# Fitting a nanobody to a DUF403 protein

A tryptophan offers its broad indole ring on a helical face of the target, a DUF403 domain-containing protein from Coriobacteriia. It shares the site with aspartates, arginines and small alanine patches.

Target sequence: MGTLSLNRIDHLLWLGRYLERAFTTQRFILTAYDRVADRALDDIDGDWKGQLVDLGFNCETETPLEFFQRCLFNRDNPSSVARSMDAAYDNAIACRDALGTESLGYIQMAVNALEASSASDSPLLDLQLVQDNIMAFKGCIDDFVVDDAARCLVKCGMTVERIDLCARLRYRLDGIPHEVDRLASRLDRTGASYSRQAVKELAAQTFDPAFPQNVDDKGLERMIACANGIFA

Starting nanobody: QVQLQESGGGLVQAGGSLRLSCAASGTTESIGFMGWYRQAPGKEREFVATISLGGRTSYADSVKGRFTISRDNAKNTVYLQMNSLKPEDTAVYYCAVSGEGGPEFAYWGQGTQVTVSS

This is the structural model for those sequences.
């Protein structure tokens, strides 16, 4: 009863994963939105179109703006920021004894800011508040969560998701070696079983000095598989 | 291992109602998202409704106002009340639930047939 249960480990990992999914997806979409809104360029080309298609964009049935709206707010889309925030909140509730009221409050405020943004003609301010509350949550667990294993599980979840999602999006890949290094330094502090082989393979690929210039589609698929295999 | 058992499907005339149930077993912990998807012959599986642990609901536009999702957390059971049924609602309805923590909809039921005759 005084030990960390297997169920709590999964909830803390997925809390971190869903918060990061919401955070990174939102940043990616805002970057993509800025490029589409710049009508002087008159297209979505190169890697951007491929990235949007990989997220489910279909130019025959929707505009880029309609696509961004459903990626942010549409709860029937399992990849949406809104679904990810709801999933984060559900996991946080399951672990509220470890996280405390203050940490939960920041997640609730992020959900509330996202709802307000869905009704906004100019959602950038309210989306900024979503990100601010996720960041405040991260600071809050550093200050108020005594259980080092619980804190490390949340942060490992965030890092696993960042690696996965950045690989899928071909987004901010130059930061991935740093993320893998941070992940490796935290894993033993979680108290959870993990695949050392998956971490080793991920490190071998991402600590290559030629990374990310040397990575192809199969390399990205291997990174995703390794990241998802760490706690499997 | 979470196991899902759907019930409540069947044949109904247009304008009628059905209530689907799905009980999740194999876990002692709270399940996060629970939801319903459907698949008509020759079509892709489509979202119908979802409910979070906290009771936040979402519906596909085609069913809003006609379908109501609810859950009983003590029984780990999700329900779909389907009113004002149309022939277009004919499909196999699948219960789905999240894994422990995630990923969303890691576990799926076998499906229950709903047939709406005109």
């Amino acid at each position: 009863m005084g030990t960390l249960s297997l169920n709590r480990i999964d909830h803390l990992l997925w809390l971190g994963r869903y918060l990061e999914r919401a955070f990174t997806t939102q940043r990616f979409i805002l970057t993509a939105y800025d490029r589409v809104a710049d009508r002087a360029l008159d297209d979505i080309d190169g890697d951007w179109k491929g990235q949007l298609v990989d997220l489910g964009f279909n130019c025959e049935t929707e505009t880029p703006l309609e696509f961004f709206q459903r990626c942010l707010f549409n709860r029937d889309n399992p990849s949406s920021v809104a679904r990810s925030m709801d999933a984060a909140y559900d996991n946080a509730i399951a672990c509220r004894d470890a996280l405390g009221t203050e940490s939960l409050g920041y997640i609730q405020m992020a959900v509330n800011a996202l709802e307000a943004s869905s009704a906004s003609d100019s959602p950038l301010l309210d989306l900024q508040l979503v990100q601010d509350n996720i960041m405040a949550f991260k600071g809050c667990i550093d200050d108020f969560v005594v259980d080092d294993a619980a804190r490390c599980l949340v942060k490992c979840g965030m890092t696993v998701e960042r690696i996965d999602l950045c690989a899928r999006l071909r987004y901010r890949l130059d930061g991935i070696p740093h993320e893998v290094d941070r992940l490796a330094s935290r894993l033993d502090r979680t108290g959870a079983s993990y695949s050392r082989q998956a971490v080793k393979e991920l490190a071998a690929q991402t600590f290559d000095p030629a990374f990310p210039q040397n990575v192809d589609d199969k390399g990205l698929e291997r990174m995703i598989a390794c990241a998802n295999g760490i706690f499997a | 291992q979470v196991q899902l058992q759907e019930s409540g499907g069947g044949l109904v005339q247009a304008g009628g109602s059905l209530r689907l149930s799905c009980a999740a077993s194999g876990t002692t912990e709270s399940i996060g998202f629970m939801g319903w998807y459907r698949q008509a012959p020759g079509k892709e599986r489509e979202f119908v409704a979802t409910i979070s642990l906290g009771g936040r609901t979402s519906y596909a536009d085609s069913v809003k106002g006609r379908f109501t999702i609810s859950r009983d957390n003590a029984k780990n059971t999700v329900y779909l009340q389907m009113n004002s049924l149309k022939p277009e609602d004919t499909a196999v309805y699948y219960c789905a639930v999240s894994g422990e923590g995630g990923p969303e909809f890691a576990y799926w039921g076998q499906g229950t047939q709903v047939t709406v005759s005109s």

Structures and outcomes alike come from computation, and no experiment has confirmed them. Numbering runs sequentially along each chain, without an antibody scheme. Each variant is built on the current lead and compared with it.

## Glutamate 100 to leucine

In the binder's CDR3 loop, Glu100 sits near the like charge of the target's Asp10. With leucine here, the variant ranks higher and becomes the current lead.

Leu100 rests against target His11, while nearby backbone hydrogen bonds rearrange: those to target Asn91 and Trp14 disappear, and one to Tyr18 forms. Relief of repulsion and added nonpolar contact probably both contribute.

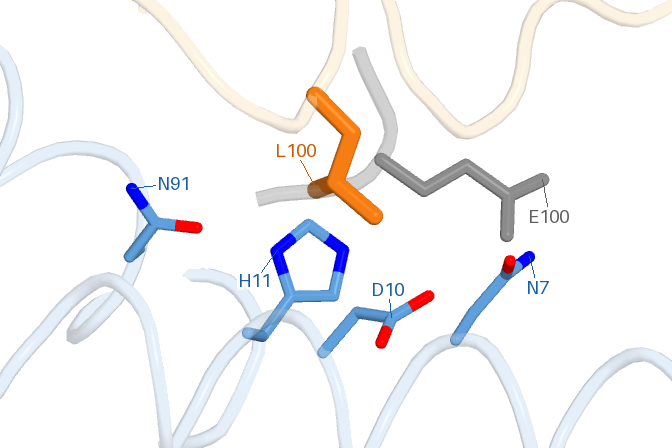
Glutamate 100 (gray) to leucine (orange), with target Asp10, His11 and Asn91 in blue. Here and below, any dashes link polar atoms that lie close in one sampled model; a bond that most other predictions lack is treated as absent in the text.

## Phenylalanine 33 to tyrosine

This change adds a hydroxyl to the CDR1 ring lying against target Arg83, Asp86 and Ala87. The variant ranks far lower, and phenylalanine stays.

No reliable binding arrangement emerges, so there are no new contacts to read. Possibly the snug site cannot accommodate an extra polar group.

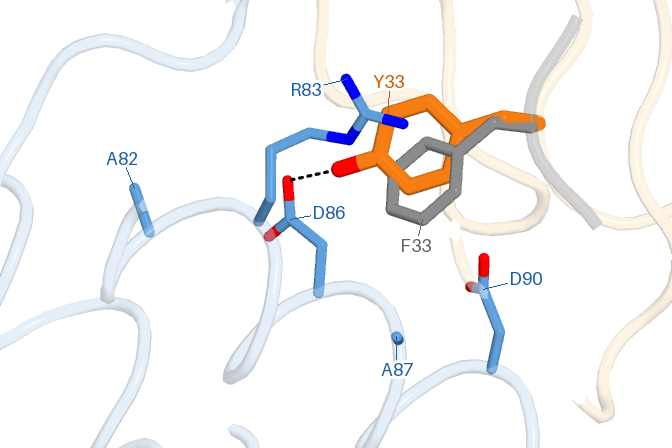
Phenylalanine 33 to tyrosine, beside target Arg83, Asp86 and Ala87.

## Glycine 101 to proline

The binder's Gly101 only grazes target Trp14 and Tyr18. Proline is predicted to improve binding greatly and joins the current lead.

Its ring lies against Trp14 and its backbone hydrogen-bonds to target Asn91, although binder Gly102 loses its bond to Tyr18. Proline pairs well with aromatic faces and restricts the backbone, so it may both cover the indole and steady the loop.

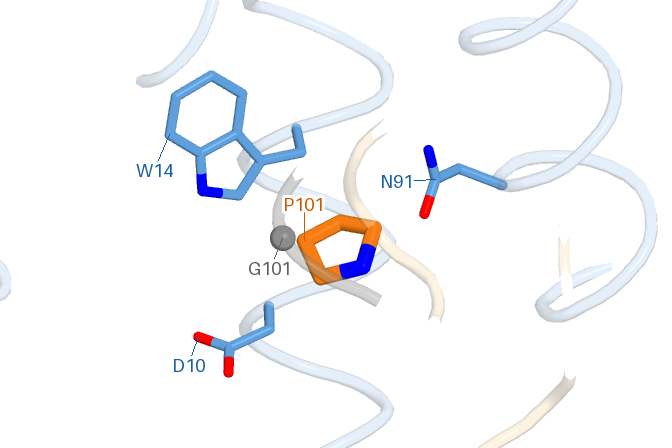
Glycine 101 to proline, with the old binder laid onto the new pose near target Trp14 and Asn91.

## Glycine 54 to serine

In CDR2, Gly54 hydrogen-bonds through its backbone to target Asp90. Serine ranks lower and is dropped.

Ser54 touches target Tyr89, but the bond to Asp90 is gone. Glycine may permit a backbone shape that serine adopts less easily.

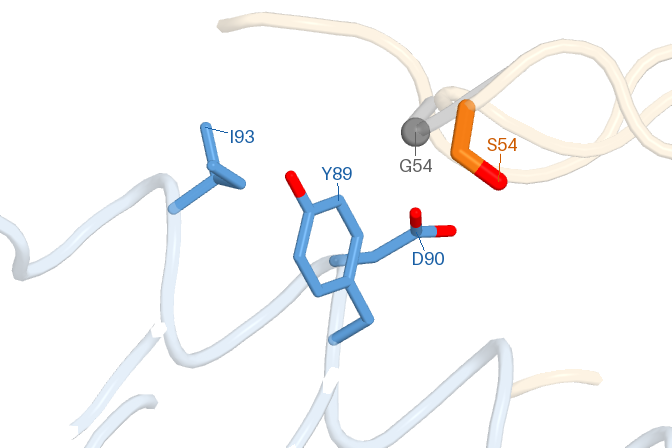
Glycine 54 to serine, near target Tyr89, Asp90 and Ile93.

## Leucine 100 to proline

The current lead's Leu100 contacts target His11 and Asp90. Substituting proline is predicted to impair binding severely, so leucine remains.

Pro100 keeps His11 but no longer reaches Asp90, and contacts gained elsewhere do not compensate. Shorter reach, or the stiffness of consecutive prolines, could be responsible.

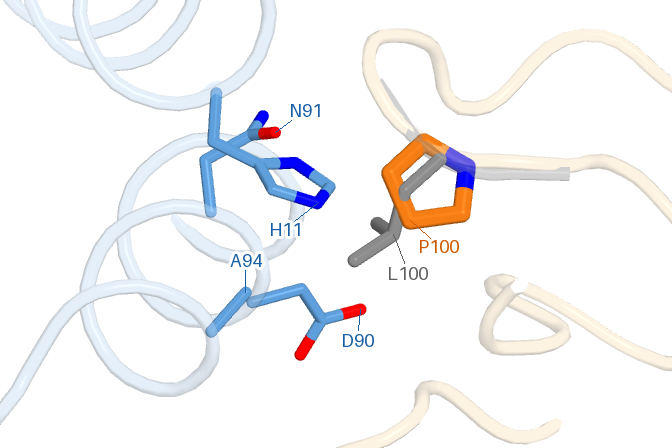
Leucine 100 to proline, among target His11, Asp90 and Asn91.

## Arginine 56 to lysine

Arg56 in CDR2 touches target Asp86 and Val111, hydrogen-bonds to Asn112 and lies near the similarly charged Arg75. Lysine leaves the ranking essentially unchanged and is not carried forward.

Lys56 preserves those contacts and leans on Arg75, suggesting that either long, positive side chain can serve.

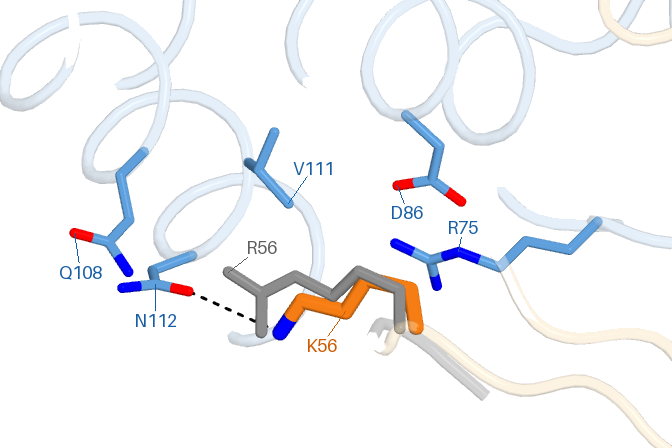
Arginine 56 to lysine, with target Arg75, Asp86, Val111 and Asn112.

## Glycine 102 to isoleucine

Isoleucine replaces a CDR3 glycine that just brushes target Tyr18. The variant ranks about level with the current lead, which keeps glycine.

Ile102 reaches target Trp14, but other binder residues lose contacts with Ala87, Arg83 and Pro78. The gain and losses may cancel.

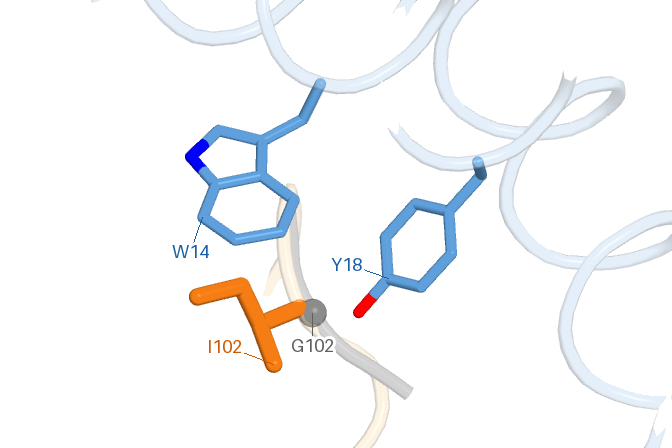
Glycine 102 to isoleucine, beside target Trp14 and Tyr18.

## Threonine 28 to serine

Thr28 in CDR1 has no lasting contact with the target. Trimming it to serine makes no appreciable difference to the ranking, and threonine stays.

Ser28 is equally unengaged, which probably explains why the methyl group matters so little.

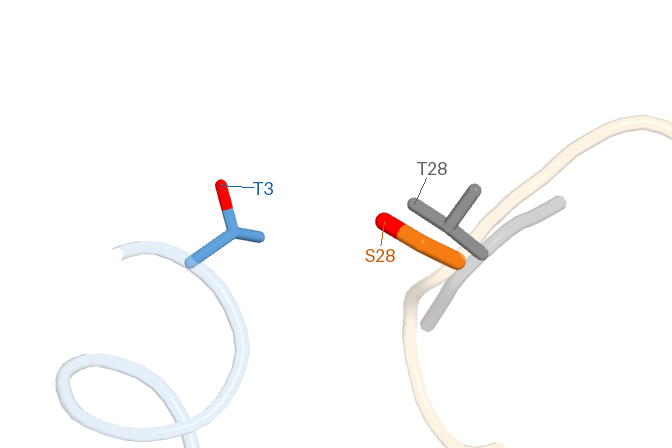
Threonine 28 to serine, shown with target Thr3.

## Proline 103 to tyrosine

The binder's Pro103 nestles against target Tyr18, Arg83 and Ala87, with a backbone hydrogen bond to Arg83. The tyrosine variant ranks lower and is set aside.

Tyr103 retains these partners, extends to target Asp86 and Asp90, and adds hydrogen bonds to Tyr18 and Asp90. These richer contacts do not explain the result, though losing proline's rigidity might.

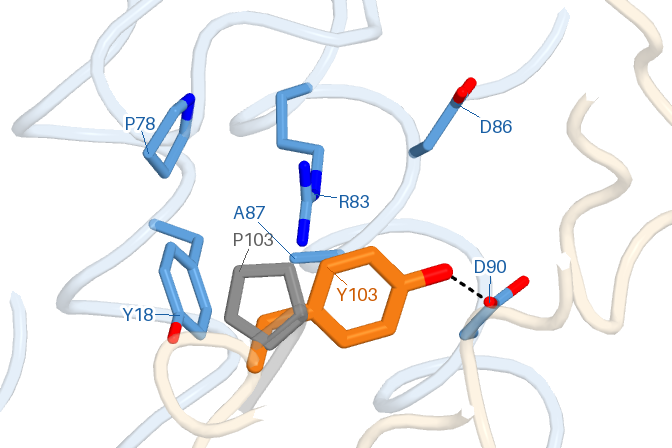
Proline 103 to tyrosine, among target Tyr18, Arg83, Ala87 and Asp90.

## Leucine 53 to arginine

Leu53 in CDR2 lies against target Asp90 and hydrogen-bonds to it through the backbone. Arginine ranks far lower, so leucine is retained.

Arg53 makes the same contacts, leaving the drop unexplained. No salt bridge appears, a reminder that neighboring opposite charges need not pair.

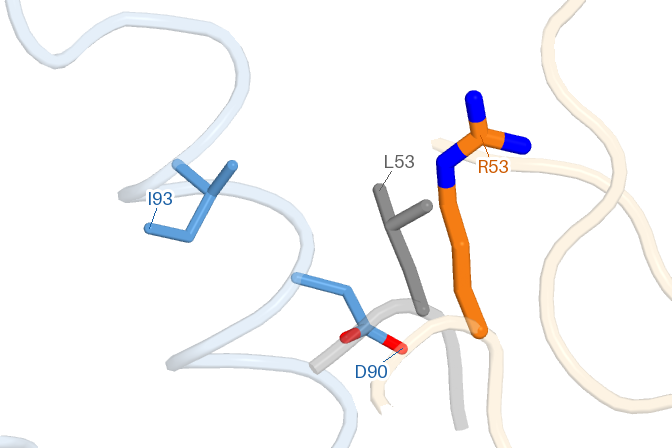
Leucine 53 to arginine, near target Asp90 and Ile93.

## Serine 98 to threonine

Ser98 in CDR3 makes no consistent target contact. Threonine is predicted to impair binding and is not kept.

Thr98 skims target Arg83. Despite some gains elsewhere, binder Pro103 loses its Tyr18 contact and its hydrogen bond to Arg83, and binder Arg56 loses its bond to Asn112. The branched side chain may nudge the loops out of position.

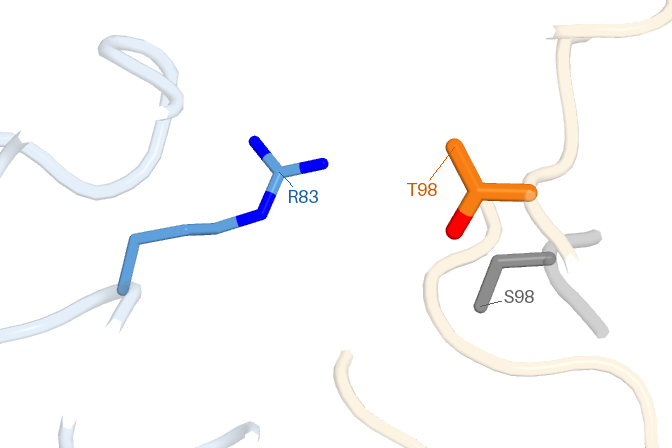
Serine 98 to threonine, beside target Arg83.

## Serine 30 to isoleucine

Ser30 in CDR1 makes only glancing contact with target His11. The isoleucine variant ranks higher and takes over as the current lead.

Ile30 settles on target Ala94. Covering alanine's methyl group plausibly extends the hydrophobic part of the interface.

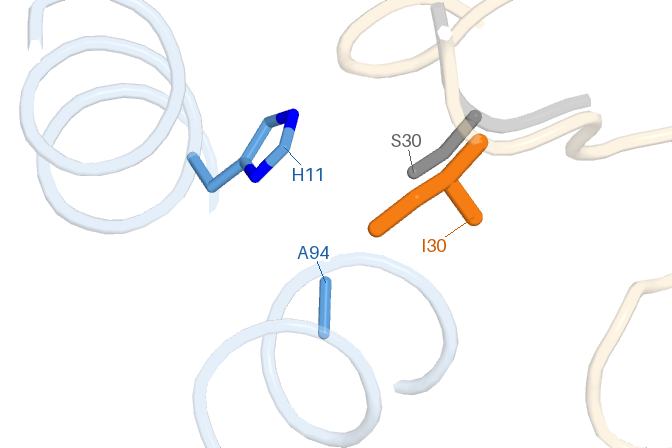
Serine 30 to isoleucine, with target His11 and Ala94.

## Serine 52 to aspartate

Ser52 in CDR2 sits just within reach of target Asp86 and Asp90. With aspartate the variant ranks far lower, and serine stays.

The binder can no longer be placed with confidence. Repulsion between the new carboxylate and the target's aspartates is a likely cause.

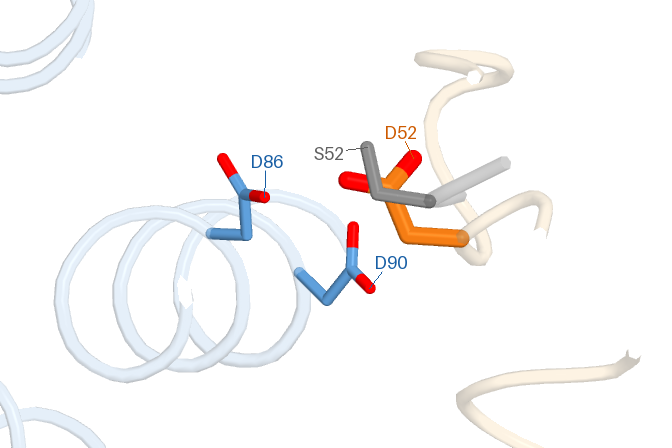
Serine 52 to aspartate, near target Asp86 and Asp90.

## Leucine 100 to serine

The binder's Leu100 now spans target His11, Asp90 and Asn91. Shrinking it to serine is predicted to impair binding sharply, and the current lead stands.

Ser100 scarcely reaches His11, and binder Glu104 loses contact with target Pro78. Serine is also uncharged, so leucine's advantage seems to depend on nonpolar bulk as well as neutrality.

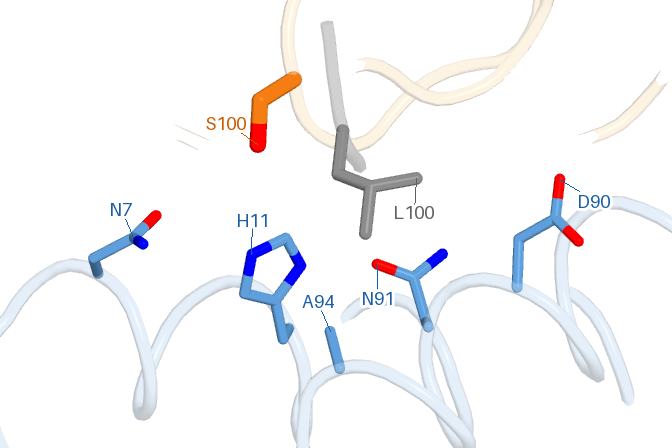
Leucine 100 to serine, among target His11, Asp90 and Asn91.

## What this target wants from a binder

The best design combines glutamate 100 to leucine, glycine 101 to proline and serine 30 to isoleucine. It ranks far higher than the start, and its interface is predicted with confidence.

Final nanobody: QVQLQESGGGLVQAGGSLRLSCAASGTTEIIGFMGWYRQAPGKEREFVATISLGGRTSYADSVKGRFTISRDNAKNTVYLQMNSLKPEDTAVYYCAVSGLPGPEFAYWGQGTQVTVSS

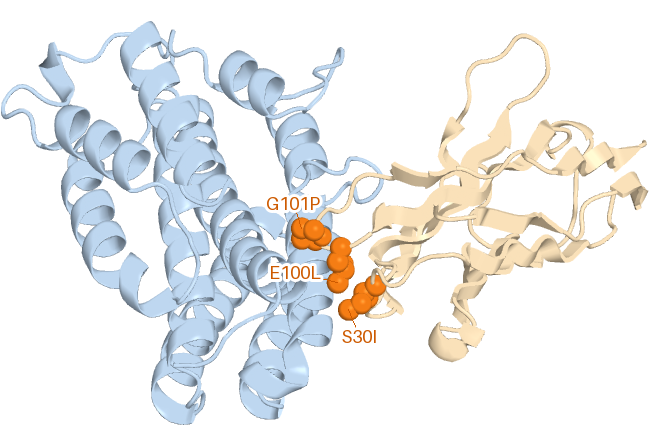
The final complex, with the target pale blue, the binder pale orange and side chains that differ from the start as orange spheres.

The predictions favor nonpolar side chains fitted to the target's helices: isoleucine at binder position 30 over Ala94, leucine at 100 across His11, Asp90 and Asn91, and proline at 101 against Trp14. They also favor keeping binder Phe33 and Pro103 against target Arg83 and Ala87, and binder Leu53 and Gly54 with their backbones bonded to Asp90. Binder position 56 accepts arginine or lysine, while 28 and 102 tolerate the changes tried.

In the binder, the predictions argue against acidic residues at 52 or 100 near the target's aspartates, shorter side chains at 100, tyrosine at 33 or 103, arginine at 53, and even modest extra bulk at 54 or 98.